Scientist: The starting design is a nanobody against a zinc-binding protein from Desulfosporosinus.

The target sequence is: MKIGIVACSGASNTGILTTKASLKALSKDENLGIVCAMGIPLGLENIVTNAKKHDKFIALNGCELQCATKALATIELKPDQNVVLTKDLNIAKNKNYDEETHLEEVVEFVLDAARSLKEE

The nanobody sequence is: EVQLAESGGGLVEPGGSLRLSCAASGRTSSIRKMGWGRQAPGKQRELVATISPSGKGFYVDSVKGRFTISRDNAKNTVYLQMNSLKPEDTAVYYCNALTLQPDGFFENSWGQGTQVTVSS

A model of the two together, with the target as the first chain:
């Protein structure tokens, strides 16, 4: 089973945190892959084709704008789990881009999400 | 939906201990994270401890080393062991559950709260 993570690359601590957490989770679960969030709405054929090779999707959004989720929607895909760090995990949004106070909690959440999707 | 019932609050002297319990009922299979928040008078509610499905606990700095979160999966119950209590720990403590909805979105549920008062 291949599980695609679509992360936010936004200009906030929570946006950067989605990418940092995705990379750490990827190193701990071989079923996880990173799907390029920018190439999908740009319609880049190689990126869209790669995205569609995944069986399940986790959208990891930094804030309620949900850019990762909206990116998937441009190719008519819905994430199997739609995570919003501010709303769902109560992580305050700010401009301290290198703050990692919540990093291990987000990594654990992503790993648990992947495990849950594999058990379906 | 998910219903949360807290117990174990009370009045305790500084340095004392309390153990809070939260029993979850209803659609408990949808729970992906549980935790404890607290709200002091005139302040916003803050999560102070969370626990993953695998039993890993995460804490804010102000309670780290003093509070321990744990769970009994068979009973769908989460505990908060509070040691070395301080007057600044005085608050209403709320059980929290994060549930995965059928559409892939998450929702936070909160219990009714249990009062913890630390005073001499």
């Amino acid at each position: 089973m291949k599980i695609g993570i679509v992360a936010c690359s936004g200009a906030s601590n929570t946006g950067i945190l989605t990418t940092k957490a995705s990379l750490k989770a990827l190193s701990k679960d071989e079923n996880l892959g990173i799907v390029c969030a920018m190439g999908i709405p740009l319609g880049l054929e190689n990126i869209v084709t790669n995205a569609k090779k995944h069986d399940k999707f986790i959208a990891l959004n930094g804030c309620e704008l949900q850019c990762a989720t909206k990116a998937l929607a441009t190719i008519e895909l819905k994430p199997d789990q739609n995570v919003v760090l501010t709303k769902d995990l109560n992580i305050a949004k700010n401009k301290n881009y290198d703050e990692e106070t919540h990093l291990e909690e987000v990594v654990e959440f992503v790993l648990d999400a992947a495990r849950s999707l594999k058990e379906e | 939906e998910v219903q949360l019932a807290e117990s174990g609050g009370g009045l305790v002297e500084p340095g004392g201990s309390l153990r809070l319990s939260c029993a979850a009922s209803g659609r408990t299979s949808s729970i992906r994270k549980m935790g404890w928040g607290r709200q002091a008078p005139g302040k916003q509610r803050e999560l102070v401890a969370t626990i993953s499905p695998s039993g890993k606990g995460f804490y804010v700095d102000s309670v780290k080393g003093r509070f321990t979160i744990s769970r009994d999966n068979a009973k769908n119950t989460v505990y908060l062991q509070m040691n070395s209590l301080k007057p600044e720990d005085t608050a209403v403590y709320y059980c929290n559950a994060l549930t995965l909805q059928p559409d892939g979105f998450f929702e936070n549920s909160w219990g009714q709260g249990t009062q913890v008062t630390v005073s001499s």

How does it sit?

Colleague: All structures and binding outcomes here are computed predictions, not measurements. Numbering runs sequentially along each chain, without an antibody scheme. CDR2 lies along an acidic target helix bearing E104, E105, E108 and D112, while CDR1's K33 touches target L89 and F109. CDR3 meets the target's Q81–V83 strand, K87, D88 and F109. Each step modifies the best design so far, the reference.

Scientist: What does L100E do in CDR3?

Colleague: It is predicted to impair binding severely. Both side chains rest against target Q81, and binder R32 gains a hydrogen bond to that glutamine. The new negative charge may be unwelcome near target D80.

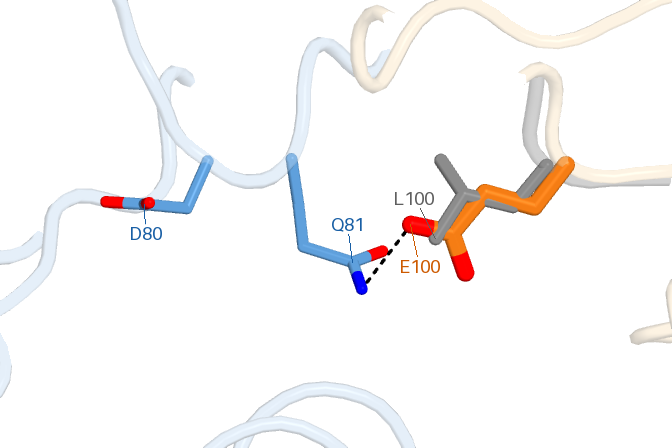
L100E near target D80 and Q81, with the old side chain gray, the new orange and target residues blue. Only one of the repeated predictions is pictured each time, with dashes for its possible hydrogen bonds; the text counts only contacts that most of the models share.

Scientist: And F58L, in CDR2?

Colleague: That is computed to be strongly unfavorable. Phenylalanine spans target E104, E105 and E108, whereas leucine reaches only E105, and binder T50 loses its hydrogen bond to E105. The flat ring probably covers the glutamates' carbon stems better.

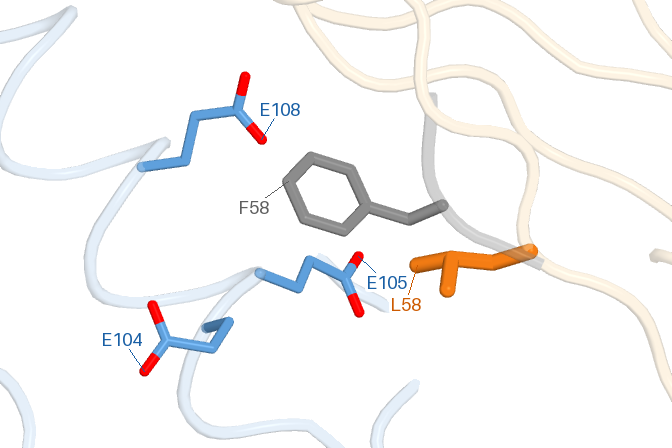
F58L with target E104, E105 and E108.

Scientist: What about K56D in the same loop?

Colleague: It is predicted to impair binding. Lysine only grazes target E108, while aspartate presses a like charge against it. Repulsion plausibly outweighs a new hydrogen bond from binder S52 to E108.

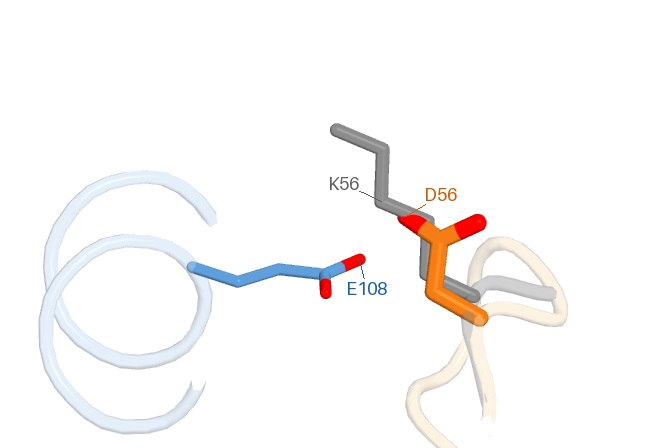
K56D beside target E108.

Scientist: How does L98M fare in CDR3?

Colleague: The mutation is computed to be very unfavorable. Methionine keeps leucine's contacts with target D88 and F109 and adds L89, so the contacts don't explain the loss.

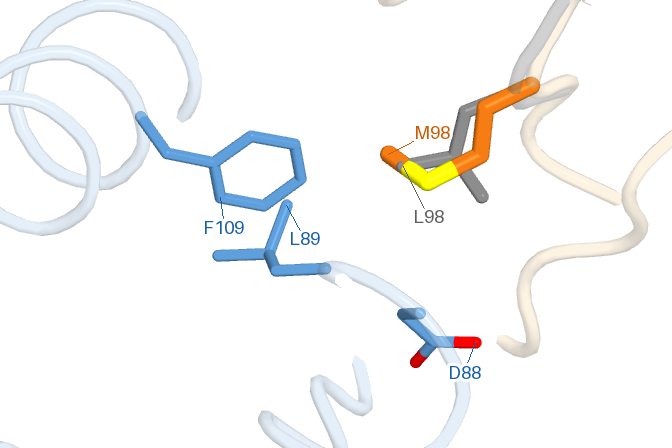
L98M with target D88, L89 and F109.

Scientist: Suppose R32H in CDR1 joins T50I and F58N in CDR2?

Colleague: Together they are predicted to impair binding greatly, and no reliable pose emerges. In the reference, R32 brushes target F109 and S116, T50 hydrogen-bonds to E105, and F58 covers the glutamates. Removing that hydroxyl and ring could matter, but the effects can't be separated.

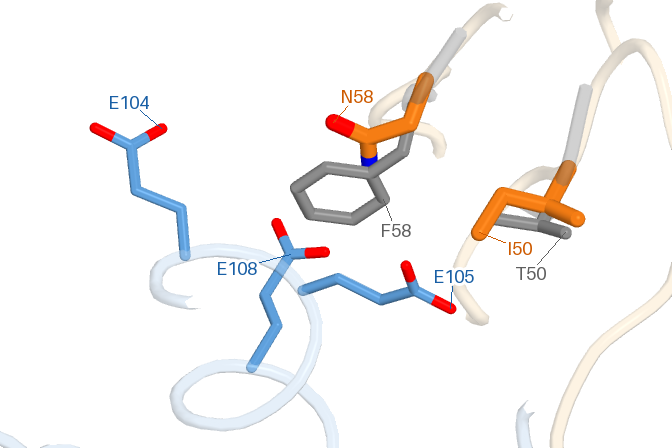
F58N and T50I with target E104, E105 and E108.

Scientist: And L98D, back in CDR3?

Colleague: It is computed to be highly unfavorable, leaving the pose uncertain. Aspartate would put negative charge where leucine meets target D88 and F109. Since methionine also loses, the site may need leucine's shape as well as its hydrophobicity.

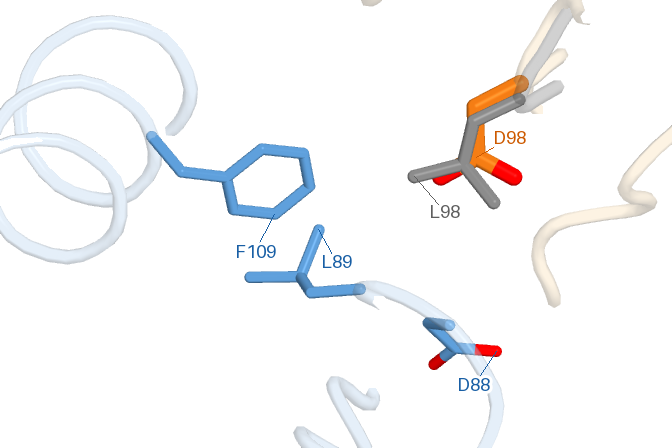
L98D laid onto the reference pose, with target D88, L89 and F109.

Scientist: What happens with G104L in that loop?

Colleague: Predicted binding is about unchanged. Leucine preserves glycine's backbone-to-backbone hydrogen bond with target N82, adds another bond to N82 and touches D80. The additions bring no evident benefit, so glycine stays.

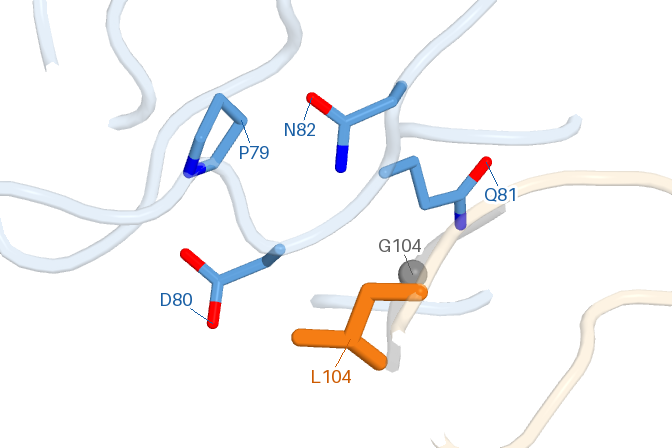
G104L with target P79, D80, Q81 and N82.

Scientist: Take F58V in CDR2 with G104Q and F106V in CDR3.

Colleague: This set is predicted to impair binding sharply, with no dependable pose. It removes the ring on the acidic helix and the F106 ring, which touches target Q81, N82, V83, D88 and F109. Lost packing is a plausible cause, though no single mutation can be blamed.

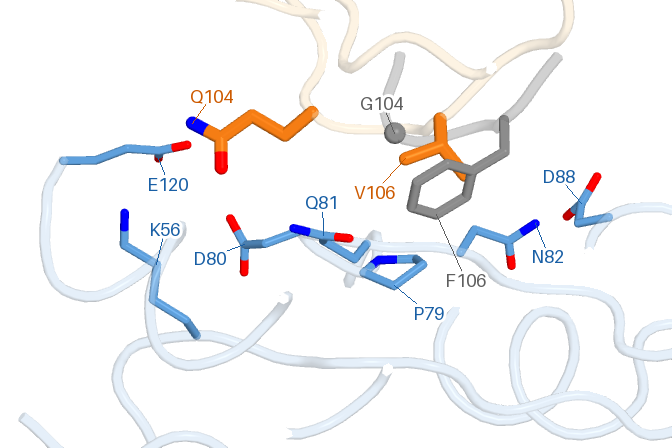
F106V and G104Q near target D80, Q81, N82 and D88.

Scientist: What of F106W alone?

Colleague: It too is computed to be strongly unfavorable. The model cannot place the binder with confidence. Tryptophan may be too bulky for the space phenylalanine fills between the target strand and F109.

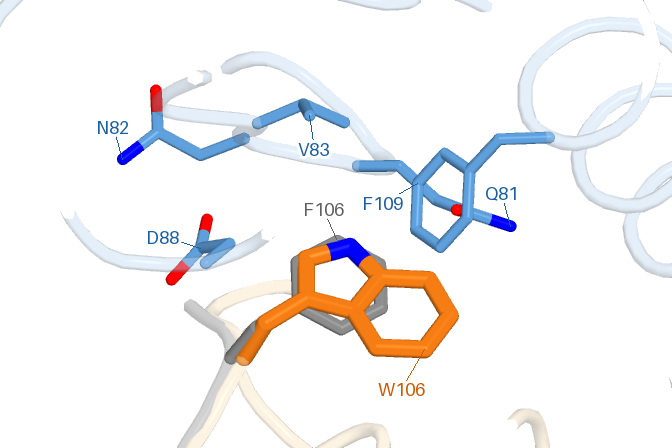
F106W with target Q81, N82, V83, D88 and F109.

Scientist: And P102S, also in CDR3?

Colleague: That is computed to be roughly neutral. Neither residue holds a lasting contact with the target, and proline's rigidity seems dispensable here. The reference stays.

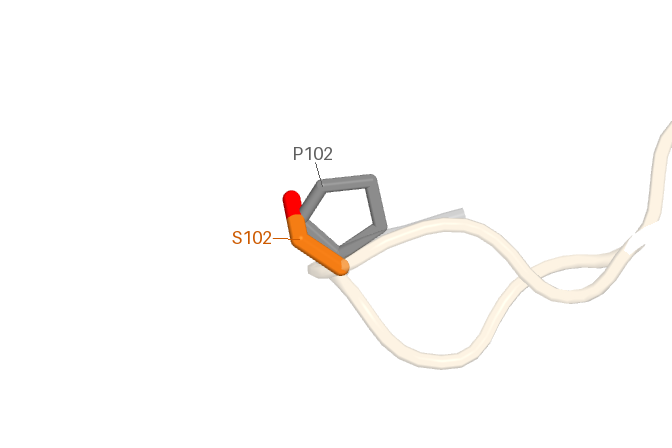
P102S, with no target residue close enough to draw.

Scientist: Further along CDR3, what does F105N do?

Colleague: It is predicted to improve binding. Phenylalanine merely leans on target N82, while asparagine hydrogen-bonds to it. An amide likely suits this polar partner better than a ring does. This design becomes the reference.

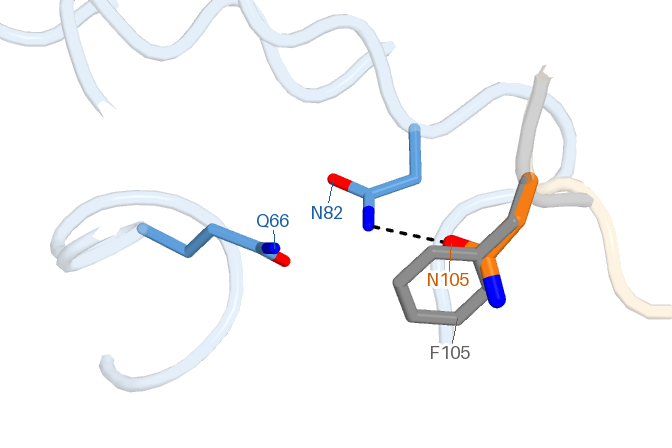
F105N with target Q66 and N82.

Scientist: How about P53L in CDR2?

Colleague: The mutation is computed to be favorable and is carried forward. Leucine retains proline's contact with target D112 and adds a hydrogen bond to it from the binder backbone. Proline has no backbone NH, so the gain may come from freeing that donor.

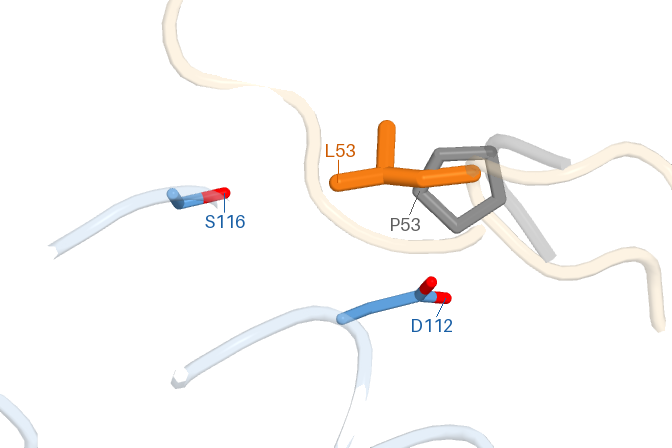
P53L with target D112 and S116.

Scientist: What does F106V do by itself on this reference?

Colleague: It is predicted to impair binding heavily. Valine still touches target Q81, V83 and D88, but loses N82, F109 and the backbone hydrogen bond to K87. Binder R32 gains contact with target S116 and a salt bridge to E120, apparently too little to offset an underfilled site.

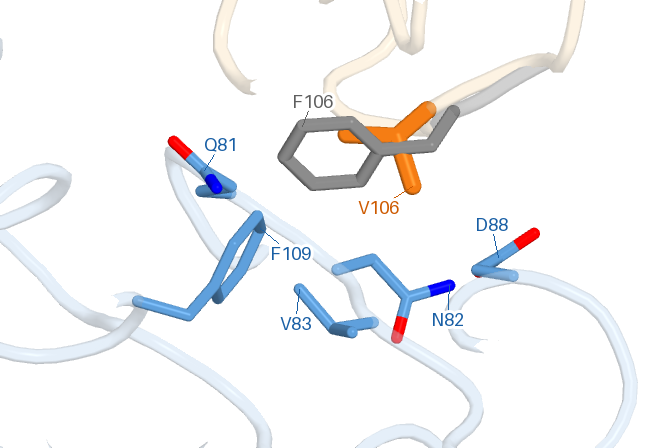
F106V with target Q81, N82, V83, D88 and F109.

Scientist: Consider K33R and M34N in CDR1 with L100R in CDR3.

Colleague: The combination is predicted to improve binding and becomes the reference. By this step K33 has a salt bridge to target E105. Arginine keeps that and the L89 contact, gives up F109, and hydrogen-bonds to N90 and the backbones of D88 and L89. R100 still touches target Q81, adding a hydrogen bond to D80's backbone and a salt bridge to E120. Binder residue 34 has no stable contact either way. Long, positive hydrogen-bond donors plausibly suit this acidic surface, but no mutation earns individual credit.

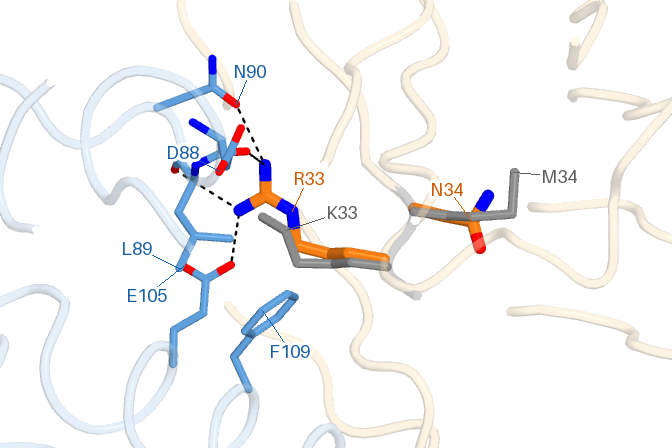
K33R and M34N with target D88, L89, N90, E105 and F109.

Scientist: What about R33M, S52F and F106Y, one in each CDR?

Colleague: They are computed to be unfavorable together. Methionine keeps only target L89, dropping arginine's polar bonds. F52 lies across target E105, E108, F109 and D112, where serine hardly reaches, but binder L53 loses its hold on D112. Y106 hydrogen-bonds to target Q81 and loses N82, while binder R32 gains a salt bridge to D112. The lost bonds may outweigh these additions.

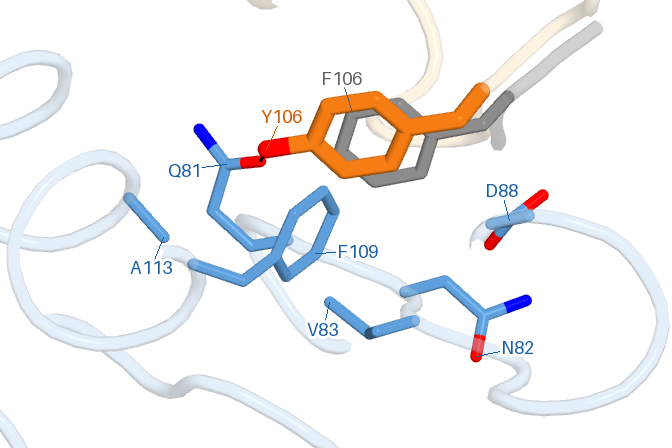
F106Y with target Q81, N82, V83, D88 and F109.

Scientist: And T50N in CDR2?

Colleague: Little change in binding is predicted. Asparagine hydrogen-bonds to target E105 as threonine does, suggesting either small donor serves. Threonine remains.

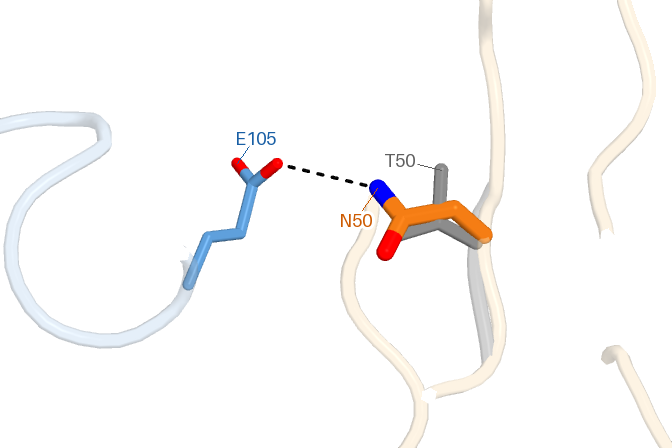
T50N beside target E105.

Scientist: How do K56Y in CDR2 and F106Q and N108Y in CDR3 fare together?

Colleague: They are predicted to impair binding substantially. Y56 touches target E108, as lysine does. Q106 hydrogen-bonds to target Q81 but loses N82, V83 and F109. Y108 keeps asparagine's bond to target D88's backbone and trades K87 for N90. Binder R32 and R33 now touch target F109, but R33 loses its bonds to L89 and N90, and T50 its bond to E105. The damage may stem from several of these changes.

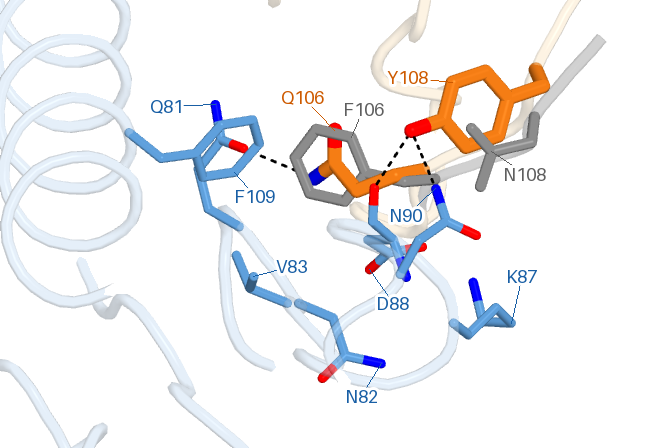
F106Q and N108Y with target Q81, K87, D88, N90 and F109.

Scientist: What does F58V do alone?

Colleague: It is computed to be markedly unfavorable. Valine touches target E104 and E105 but misses E108. Hydrogen bonds from binder R33 to target N90 and from T50 to E105 also vanish, suggesting the ring supports its neighbors.

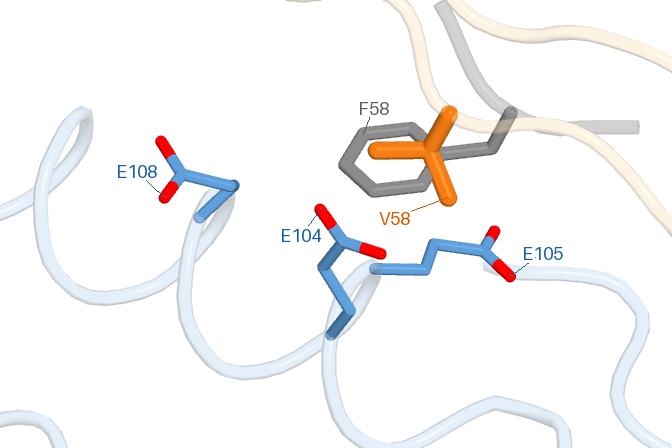
F58V with target E104, E105 and E108.

Scientist: And F58M?

Colleague: A large impairment of binding is predicted. Methionine reaches the same glutamates as phenylalanine, and binder K56 gains contact with target E104. Yet R33 loses its bond to target L89's backbone, and T50 its bond to E105. Reach alone seems insufficient without the rigid, flat ring.

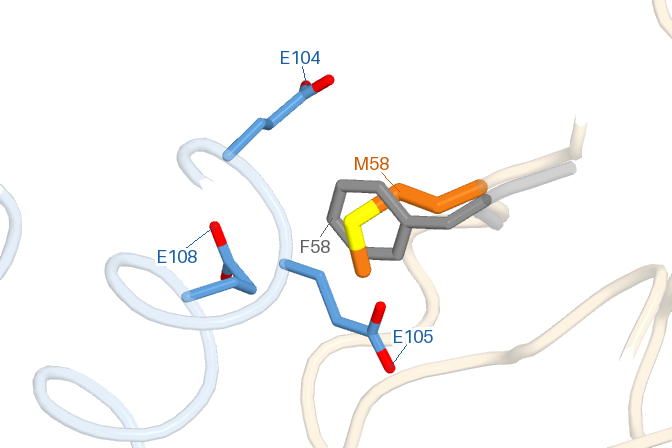
F58M with target E104, E105 and E108.

Scientist: Which design is best overall?

Colleague: The one carrying K33R, M34N, P53L, L100R and F105N. It is predicted to bind far better than the start, with a confidently modelled interface.

Its sequence is: EVQLAESGGGLVEPGGSLRLSCAASGRTSSIRRNGWGRQAPGKQRELVATISLSGKGFYVDSVKGRFTISRDNAKNTVYLQMNSLKPEDTAVYYCNALTRQPDGNFENSWGQGTQVTVSS

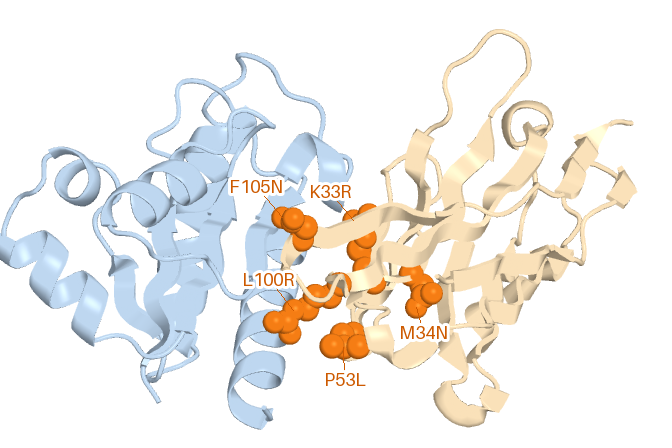
The final complex, with the target pale blue, the binder pale orange and mutated side chains as orange spheres.

Scientist: So what does this target want from a binder?

Colleague: The predictions favor closely fitted hydrophobic side chains surrounded by hydrogen-bond donors. Binder F58 covers the acidic helix, while L98 and F106 meet target D88 and F109. Every replacement tried at those positions loses, even conservative ones.

Around them, the predictions favor asparagine at binder position 105 for target N82, leucine with its free backbone NH at 53 for D112, and a small donor at 50 for E105. Arginines at 33 and 100, favored as a set with M34N, pair with target E105 and E120. Binder N108 bonds to the target backbone at K87 and D88, and positions 102 and 104 tolerate the single mutations tried. The predictions argue against negative charge at binder positions 56, 98 and 100, and against resizing the hydrophobic anchors, even when their contacts appear preserved.